# Side-chain replacements in a minibinder against RNA 2',3'-cyclic phosphodiesterase

The target is RNA 2',3'-cyclic phosphodiesterase.

Target sequence: MRLFLALTPPLAFRQRLGALADRLQAELGGRRIPDTNLHLTLAFLGEQDSETSERLTAWLHNLEVFPSSLELDHLGQFTRPGIVWIGPQHPPDTLLELRAGLSRTLSSMGIAHQPHRHFMPHISLLRKVHSPVLQATHLPEGGLRWHYDQVHLVQSTLTSTGSHYLCLASSTLSRR

Starting binder sequence: MTKLEELESMDNEEFAAAFIKYFGGLLTDEQLAKVKAAGEAGDDLPDDETIELLDAFYDAYIWS

In silico complex, binder last:
């Protein structure tokens, strides 16, 4: 099963990201990432067996993620796949430390994943947008502030309508 | 030249080779065969199946 660790937006924030993605699509074209697929990947794990999924689930159930915030204030692109994304201009240390901690734990468990040193946090909004002209006016003033307090283990499966995401497990909610 | 400019200057065969170098160990044998075939044909990588892989690959390559 294809797995990744991610931050996923709660319903209200997901709706704000979706509204932004709709506005960008109207101007730039391309294919809209469905609201249910909006996420920030912390670690891509690739194809893993059920035993590994169970180990990750057990570990994740005992992980507490300190409530934090992330300012999404920069639009960017990956031009070959035509991806338009939103991310932090300056990733906060709390996010970088969370990613680094996850990478160390995965390595200690012997689980293959994307390299730890290579982390550019972003949320893909559109794909197959060719030659986009991105402007600061495409974002609301001050960007979007995201409050997060859980890491999720997500399974990706390809269907006839695109990728379908299923949350298999979540980190423990902090009581504060 | 930035790492992003390097990626964008690659032809489809070069891009597939770089993708395999960084991500080949995370693919099934079937997925790896599809990526190799696309690169050899000079085609783009397989579409909807690769969106998460392409996001992760750009992140890995840009900061390599």
């Amino acid at each position: 099963m294809r797995l990744f660790l991610a931050l996923t937006p709660p319903l209200a924030f997901r709706q704000r990201l979706g509204a932004l993605a709709d506005r960008l699509q109207a101007e730039l074209g391309g294919r809209r990432i469905p609201d249910t697929n909006l996420h920030l990947t912390l670690a891509f794990l690739g194809e893993q067996d059920s035993e590994t999924s169970e180990r990750l689930t057990a570990w994740l159930h005992n992980l507490e993620v300190f409530p934090s915030s992330l300012e999404l204030d920069h639009l960017g692109q990956f031009t070959r796949p035509g991806i338009v994304w939103i991310g932090p201009q300056h990733p906060p240390d709390t996010l970088l430390e969370l990613r680094a901690g996850l990478s160390r734990t995965l390595s200690s468990m012997g689980i293959a994943h994307q390299p730890h040193r290579h982390f550019m946090p972003h949320i893909s909004l559109l794909r197959k947008v060719h030659s986009p002209v991105l402007q600061a006016t495409h974002l609301p003033e001050g960007g979007l502030r995201w409050h997060y307090d859980q890491v999720h283990l997500v399974q990706s499966t390809l269907t006839s309508t695109g990728s379908h995401y299923l949350c298999l497990a979540s980190s423990t909610l902090s009581r504060r | 030249m930035t790492k992003l400019e390097e990626l964008e200057s690659m032809d489809n065969e070069e891009f597939a080779a770089a993708f395999i170098k960084y991500f080949g160990g995370l693919l099934t044998d079937e997925q790896l065969a599809k990526v190799k075939a696309a690169g050899e044909a000079g085609d783009d990588l397989p579409d909807d199946e690769t969106i998460e892989l392409l996001d992760a690959f750009y992140d890995a390559y840009i900061w390599s």

All structures and effects on binding described here are computed, not measured.

## 1. L26H/Q31H

L26H/Q31H leaves predicted affinity essentially unchanged. The binder's loop residue Leu26 rests against target Phe44, whereas histidine only grazes target Arg2 and Glu47. In helix 3, binder position 31 loses a marginal contact with target Arg2. Neither original contact seems to contribute much in the starting design, which remains the current lead.

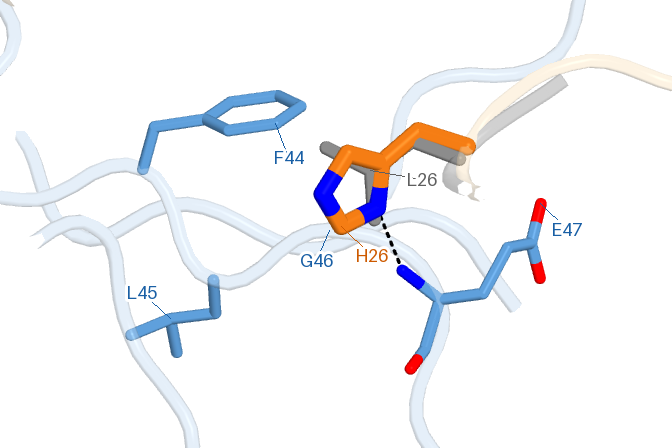
L26H near target Phe44 and Glu47, with the old binder overlaid on the new pose, the old side chain gray, the new one orange and target residues blue. Each close-up shows one of several predicted models, with close polar atoms joined by dashes; the text counts only contacts that most of the models share.

## 2. E49L/D55Y

Predicted affinity decreases with E49L/D55Y. In the binder's helix 4, Glu49 lies against target Leu158 and Asp55 hydrogen-bonds to target Ser124. The mutant cannot be placed reliably, so crowding by tyrosine and the loss of two negative charges are only possible explanations.

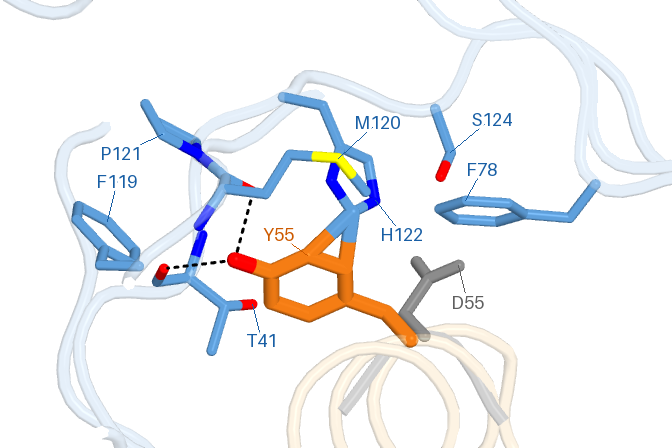
D55Y with target Phe78, His122 and Ser124.

## 3. F23M/W63E

F23M/W63E produces a large increase in predicted affinity. In binder helix 2, Met23 touches target Phe44 as phenylalanine does. At the end of helix 4, Glu63 preserves tryptophan's packing against target His118 and Phe119, while adding a salt bridge to target Arg99 and hydrogen bonds to the target backbone at Arg117, His118 and Met120. This polar network is the likelier source of the gain, although neither replacement is tested alone. Both are carried forward.

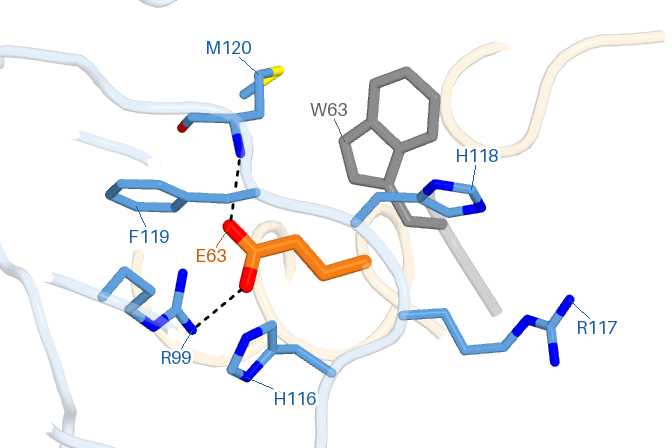
W63E with target Arg99, His118, Phe119 and Met120.

## 4. Q31D/E63D

With Q31D/E63D, predicted affinity decreases sharply. Binder Gln31 hydrogen-bonds to target Glu47; aspartate pairs with target Arg2 but brings a like charge close to that glutamate. The shorter binder Asp63 still reaches target Arg99, yet loses its packing and most backbone bonds. Either change could be responsible.

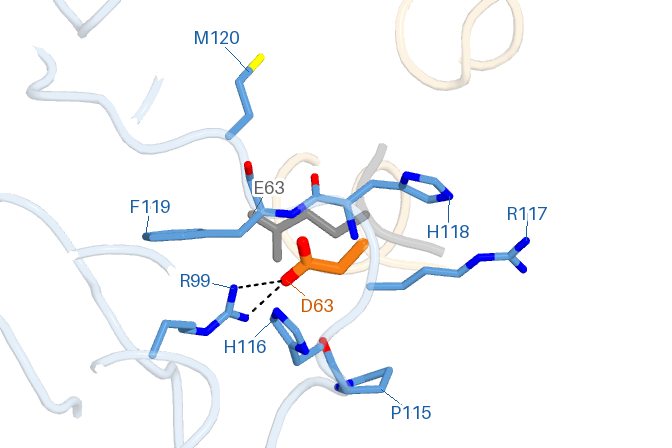
E63D with target Arg99 and Pro115 through Met120.

## 5. F15L/E63D

F15L/E63D greatly decreases predicted affinity. In binder helix 2, Leu15 retains phenylalanine's contact with target Arg80, although binder Asp11 and Tyr58 lose their hydrogen bonds to that residue. Binder Asp63 keeps its salt bridge but releases target Phe119 and Met120. Loosening at both sites may contribute.

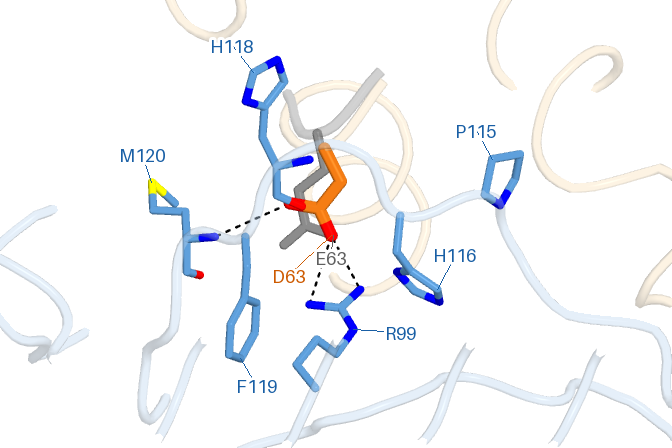
E63D beside target Arg99, His118 and Phe119.

## 6. Q31R/E52N

Q31R/E52N brings a steep decrease in predicted affinity. Binder Arg31 gives up the hydrogen bond to target Glu47 and places a positive charge near target Arg2. In helix 4, Asn52 still forms hydrogen bonds, but cannot reproduce glutamate's salt bridge to the same arginine. Both replacements plausibly worsen the charge match there.

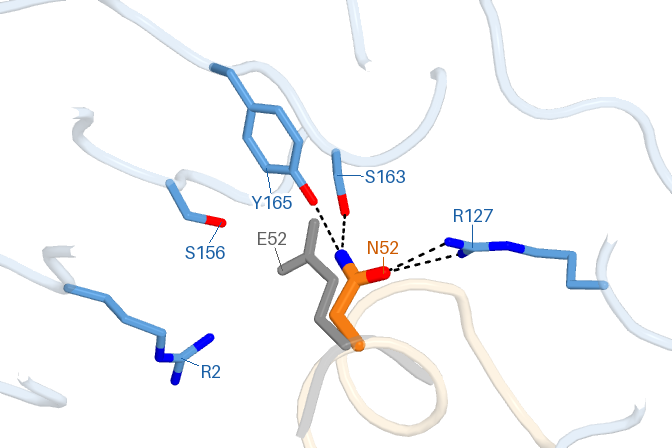
E52N among target Arg2, Arg127, Ser156, Ser163 and Tyr165.

## 7. G39I/D59Q

Predicted affinity increases with G39I/D59Q. In binder helix 3, Ile39 brushes target Arg80, where glycine has no lasting contact. In helix 4, Gln59 settles against target His122, which aspartate scarcely reaches. A longer, neutral side chain may fit better here, though the two effects cannot be separated. This mutant becomes the current lead.

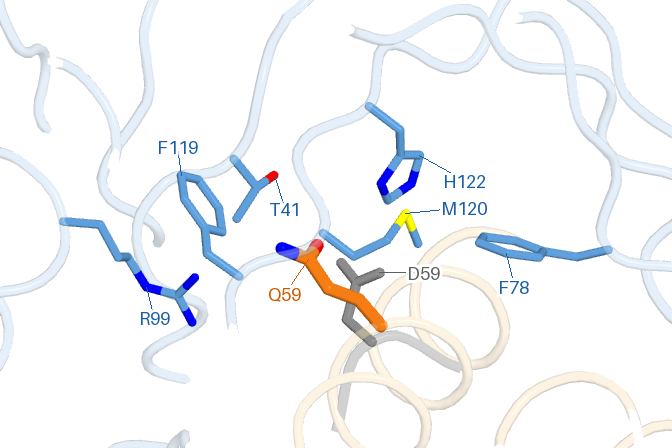
D59Q with target Phe78, Met120 and His122.

## 8. L26I/I39K

For L26I/I39K, predicted affinity decreases markedly. Binder Leu26 now nestles among target Phe44, Ala112, His113 and Gln114, with a backbone hydrogen bond to target Glu47. Isoleucine touches only target Phe44 and Gly46, and binder Leu27 and Gln31 also lose contacts. Branching close to the backbone may disturb this loop, although binder Lys39, which makes no stable contact, could also matter.

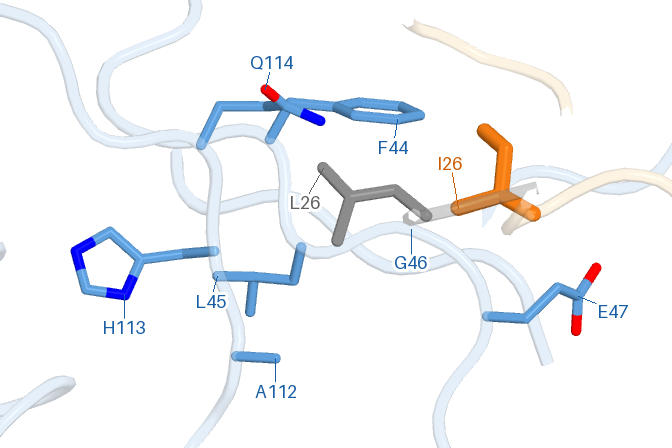
L26I with target Phe44, Gly46, Glu47 and Gln114.

## 9. E49D/E63D

E49D/E63D has little effect on predicted affinity and is not retained. Binder Asp49 keeps the salt bridge to target Arg2 and the contact with target Leu158. Unlike in mutants 4 and 5, binder Asp63 preserves glutamate's whole network. The shorter acid appears acceptable when those contacts survive.

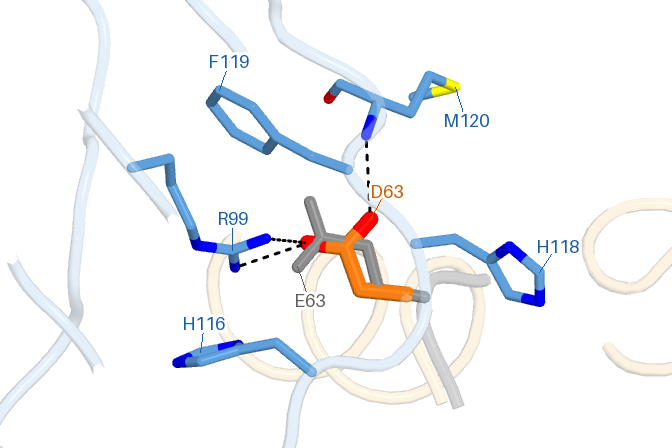
E63D near target Arg99, His118 and Met120.

## 10. T28N/Q31Y

T28N/Q31Y strongly decreases predicted affinity. The binder's loop residue Thr28 and nearby Gln31 both lie against target Glu47, the glutamine also hydrogen-bonding to it. Asn28 hardly meets that glutamate, and Tyr31 only skims target Arg2. Losing both holds together may explain the decrease.

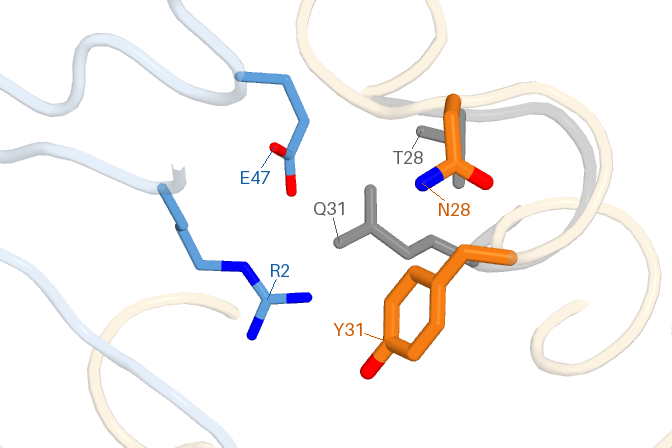
T28N and Q31Y with target Arg2 and Glu47.

## 11. F15M/Q31E

Predicted affinity holds steady with F15M/Q31E, and the current lead stays. Binder Met15 takes over phenylalanine's packing against target Arg80. Binder Glu31 remains against target Glu47 and gains a salt bridge to target Arg2, an attraction that may offset repulsion between the two acids.

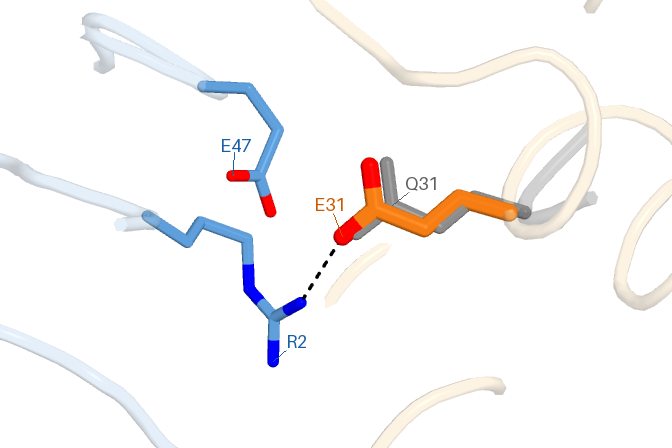
Q31E with target Arg2 and Glu47.

## 12. D47L/E49N

D47L/E49N causes a large decrease in predicted affinity. Binder Asp47, just before helix 4, and Glu49 both rest on target Leu158, and Glu49 pairs with target Arg2. Their replacements make only glancing contacts. Removing two acids probably suits this arginine-flanked surface poorly.

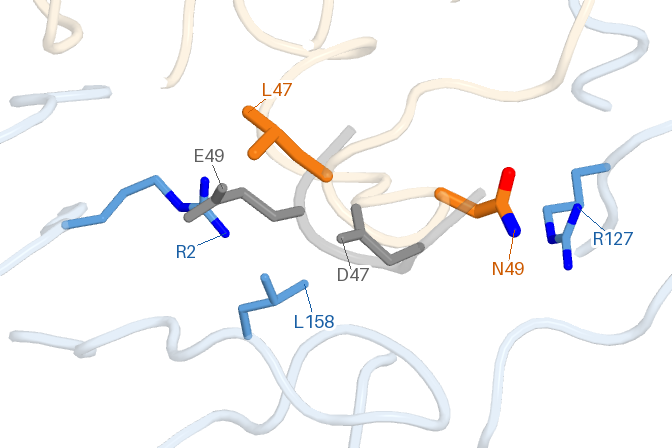
D47L and E49N near target Arg2, Arg127 and Leu158, with the old binder overlaid on the new pose.

## 13. L26F/E63D

L26F/E63D roughly matches the current lead in predicted affinity and is set aside. Binder Phe26 reproduces leucine's packing and its backbone bond to target Glu47, suggesting room for a larger hydrophobic group that branches farther out than isoleucine. Binder Asp63 again keeps all of glutamate's contacts.

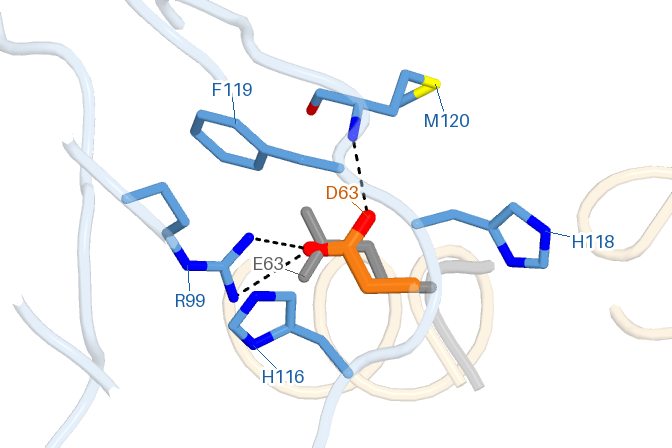
E63D with target Arg99, Phe119 and Met120.

## 14. Q59W/I62M

With Q59W/I62M, both in binder helix 4, predicted affinity decreases. Trp59 adds packing against target Phe78, Trp85 and Met120 and hydrogen-bonds to target His122. However, binder Asp55 loses its own bond to that histidine, and Met62 lacks isoleucine's contact with target Phe78. The large ring may gain contacts at its neighbors' expense.

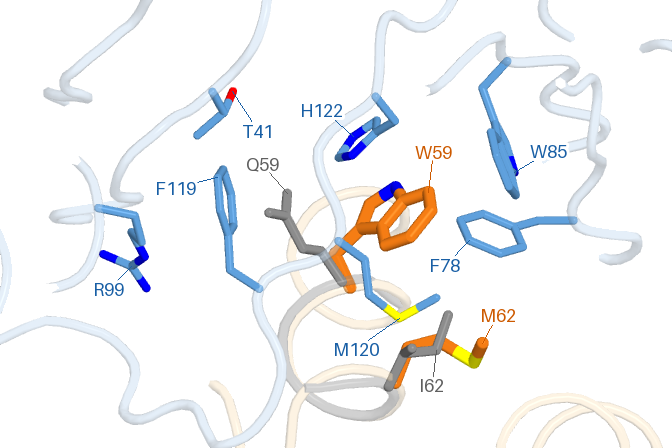
Q59W and I62M with target Phe78, Trp85, Met120 and His122.

## 15. Q31E/A56W

Q31E/A56W makes no appreciable difference to predicted affinity, so neither replacement is kept. Binder Glu31 behaves as in mutant 11. In helix 4, Trp56 extends beyond alanine's contact with target Phe44 to target Arg2, Phe4 and Thr41, while binder Leu53 leaves target Phe44. The bulk seems tolerated without net benefit.

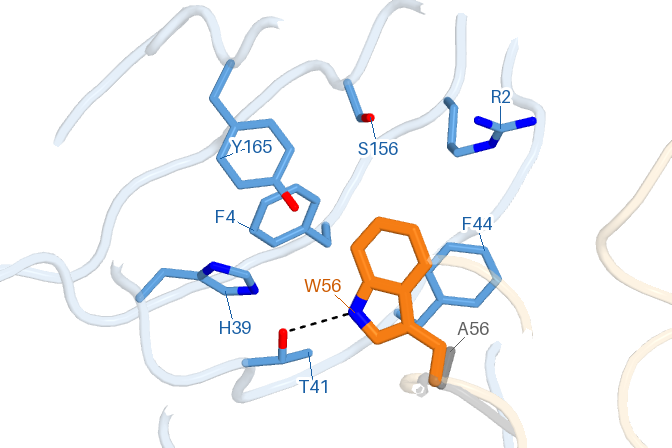
A56W among target Arg2, Phe4, Thr41 and Phe44.

## 16. Y22I/E63K

Y22I/E63K decreases predicted affinity. In binder helix 2, Ile22 lacks tyrosine's backbone hydrogen bond to target Gln114. Binder Lys63 touches target His118 and Met120 but forfeits the backbone bonds and the salt bridge to target Arg99, as might be expected from reversing the charge.

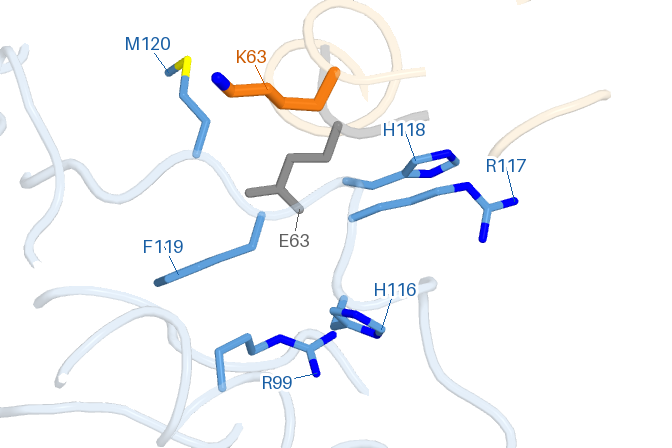
E63K with target Arg99, His118 and Met120.

## 17. Y58N/E63K

Predicted affinity decreases for Y58N/E63K. In binder helix 4, Tyr58 spans target Phe78 and Pro81 and bonds to the backbone of target Arg80; the smaller asparagine retains only the phenylalanine contact. Binder Lys63 again lacks glutamate's polar network, so the cost may be shared.

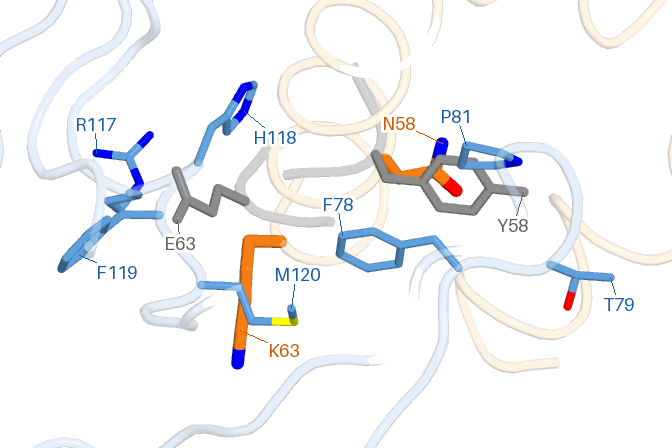
Y58N and E63K with target Phe78, Pro81, His118 and Met120.

## 18. D11Y/L54Y

D11Y/L54Y sharply decreases predicted affinity. The binder's loop residue Asp11 bonds through its backbone to target Arg80, and Leu54 in helix 4 leans on target Pro81. The modelled pose of the mutant is too uncertain for its contacts to explain the result.

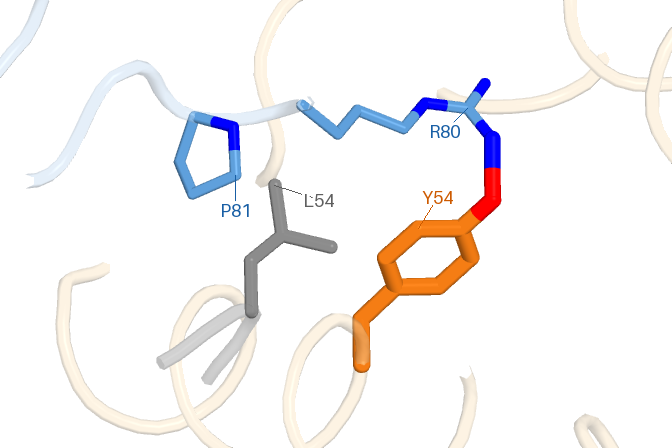
L54Y beside target Arg80 and Pro81.

## 19. Y22H/E63M

Y22H/E63M gives a decrease in predicted affinity. Binder His22 loses the backbone bond to target Gln114. Binder Met63, like lysine, lies against target His118 and Met120 without glutamate's polar bonds, suggesting that packing alone is insufficient here, although position 22 may contribute.

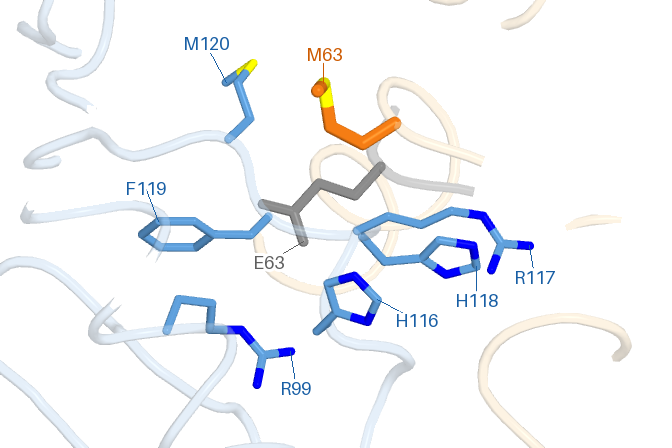
E63M with target Arg99, His118 and Met120.

## The best design and what the target favors

The best design is mutant 7, which carries F23M/G39I/D59Q/W63E. Its predicted affinity is far above that of the starting binder, and its interface is modelled with confidence.

Final binder sequence: MTKLEELESMDNEEFAAAFIKYMGGLLTDEQLAKVKAAIEAGDDLPDDETIELLDAFYQAYIES

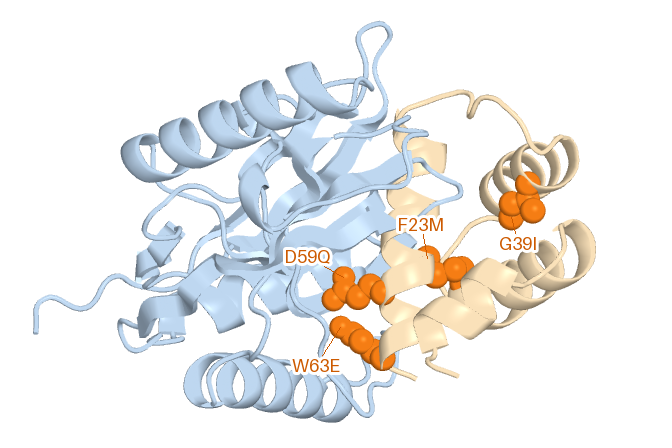
The final complex, with the target pale blue, the binder pale orange and side chains that differ from the start as orange spheres.

The predictions favor an acidic helix 4 facing the target's arginines: binder Asp48 pairs with target Arg127, Glu49 and Glu52 with target Arg2, and Glu63 with target Arg99. Glutamate is the safer acid at position 63, since aspartate keeps the full network only in mutants that also carry Ile39 and Gln59. Along the same helix, Tyr58 and Ile62 supply nonpolar surface for target Phe78, while the polar Asp55 and Gln59 meet target His122.

Elsewhere on the binder, the predictions favor leucine or phenylalanine at position 26, alongside Met23, against target Phe44. Threonine at 28 and glutamine or glutamate at 31 fit beside target Glu47, and phenylalanine or methionine at 15 against target Arg80.

Because every mutant pairs two replacements, cautions about single positions remain inferences. The predictions disfavor removing the binder's acids at 49, 52 or 63, placing isoleucine at 26, shrinking Tyr58, or bringing positive charge near target Arg2. Mutants with large aromatic residues at binder positions 54, 55, 56 or 59 show no predicted gain, even where the ring adds contacts.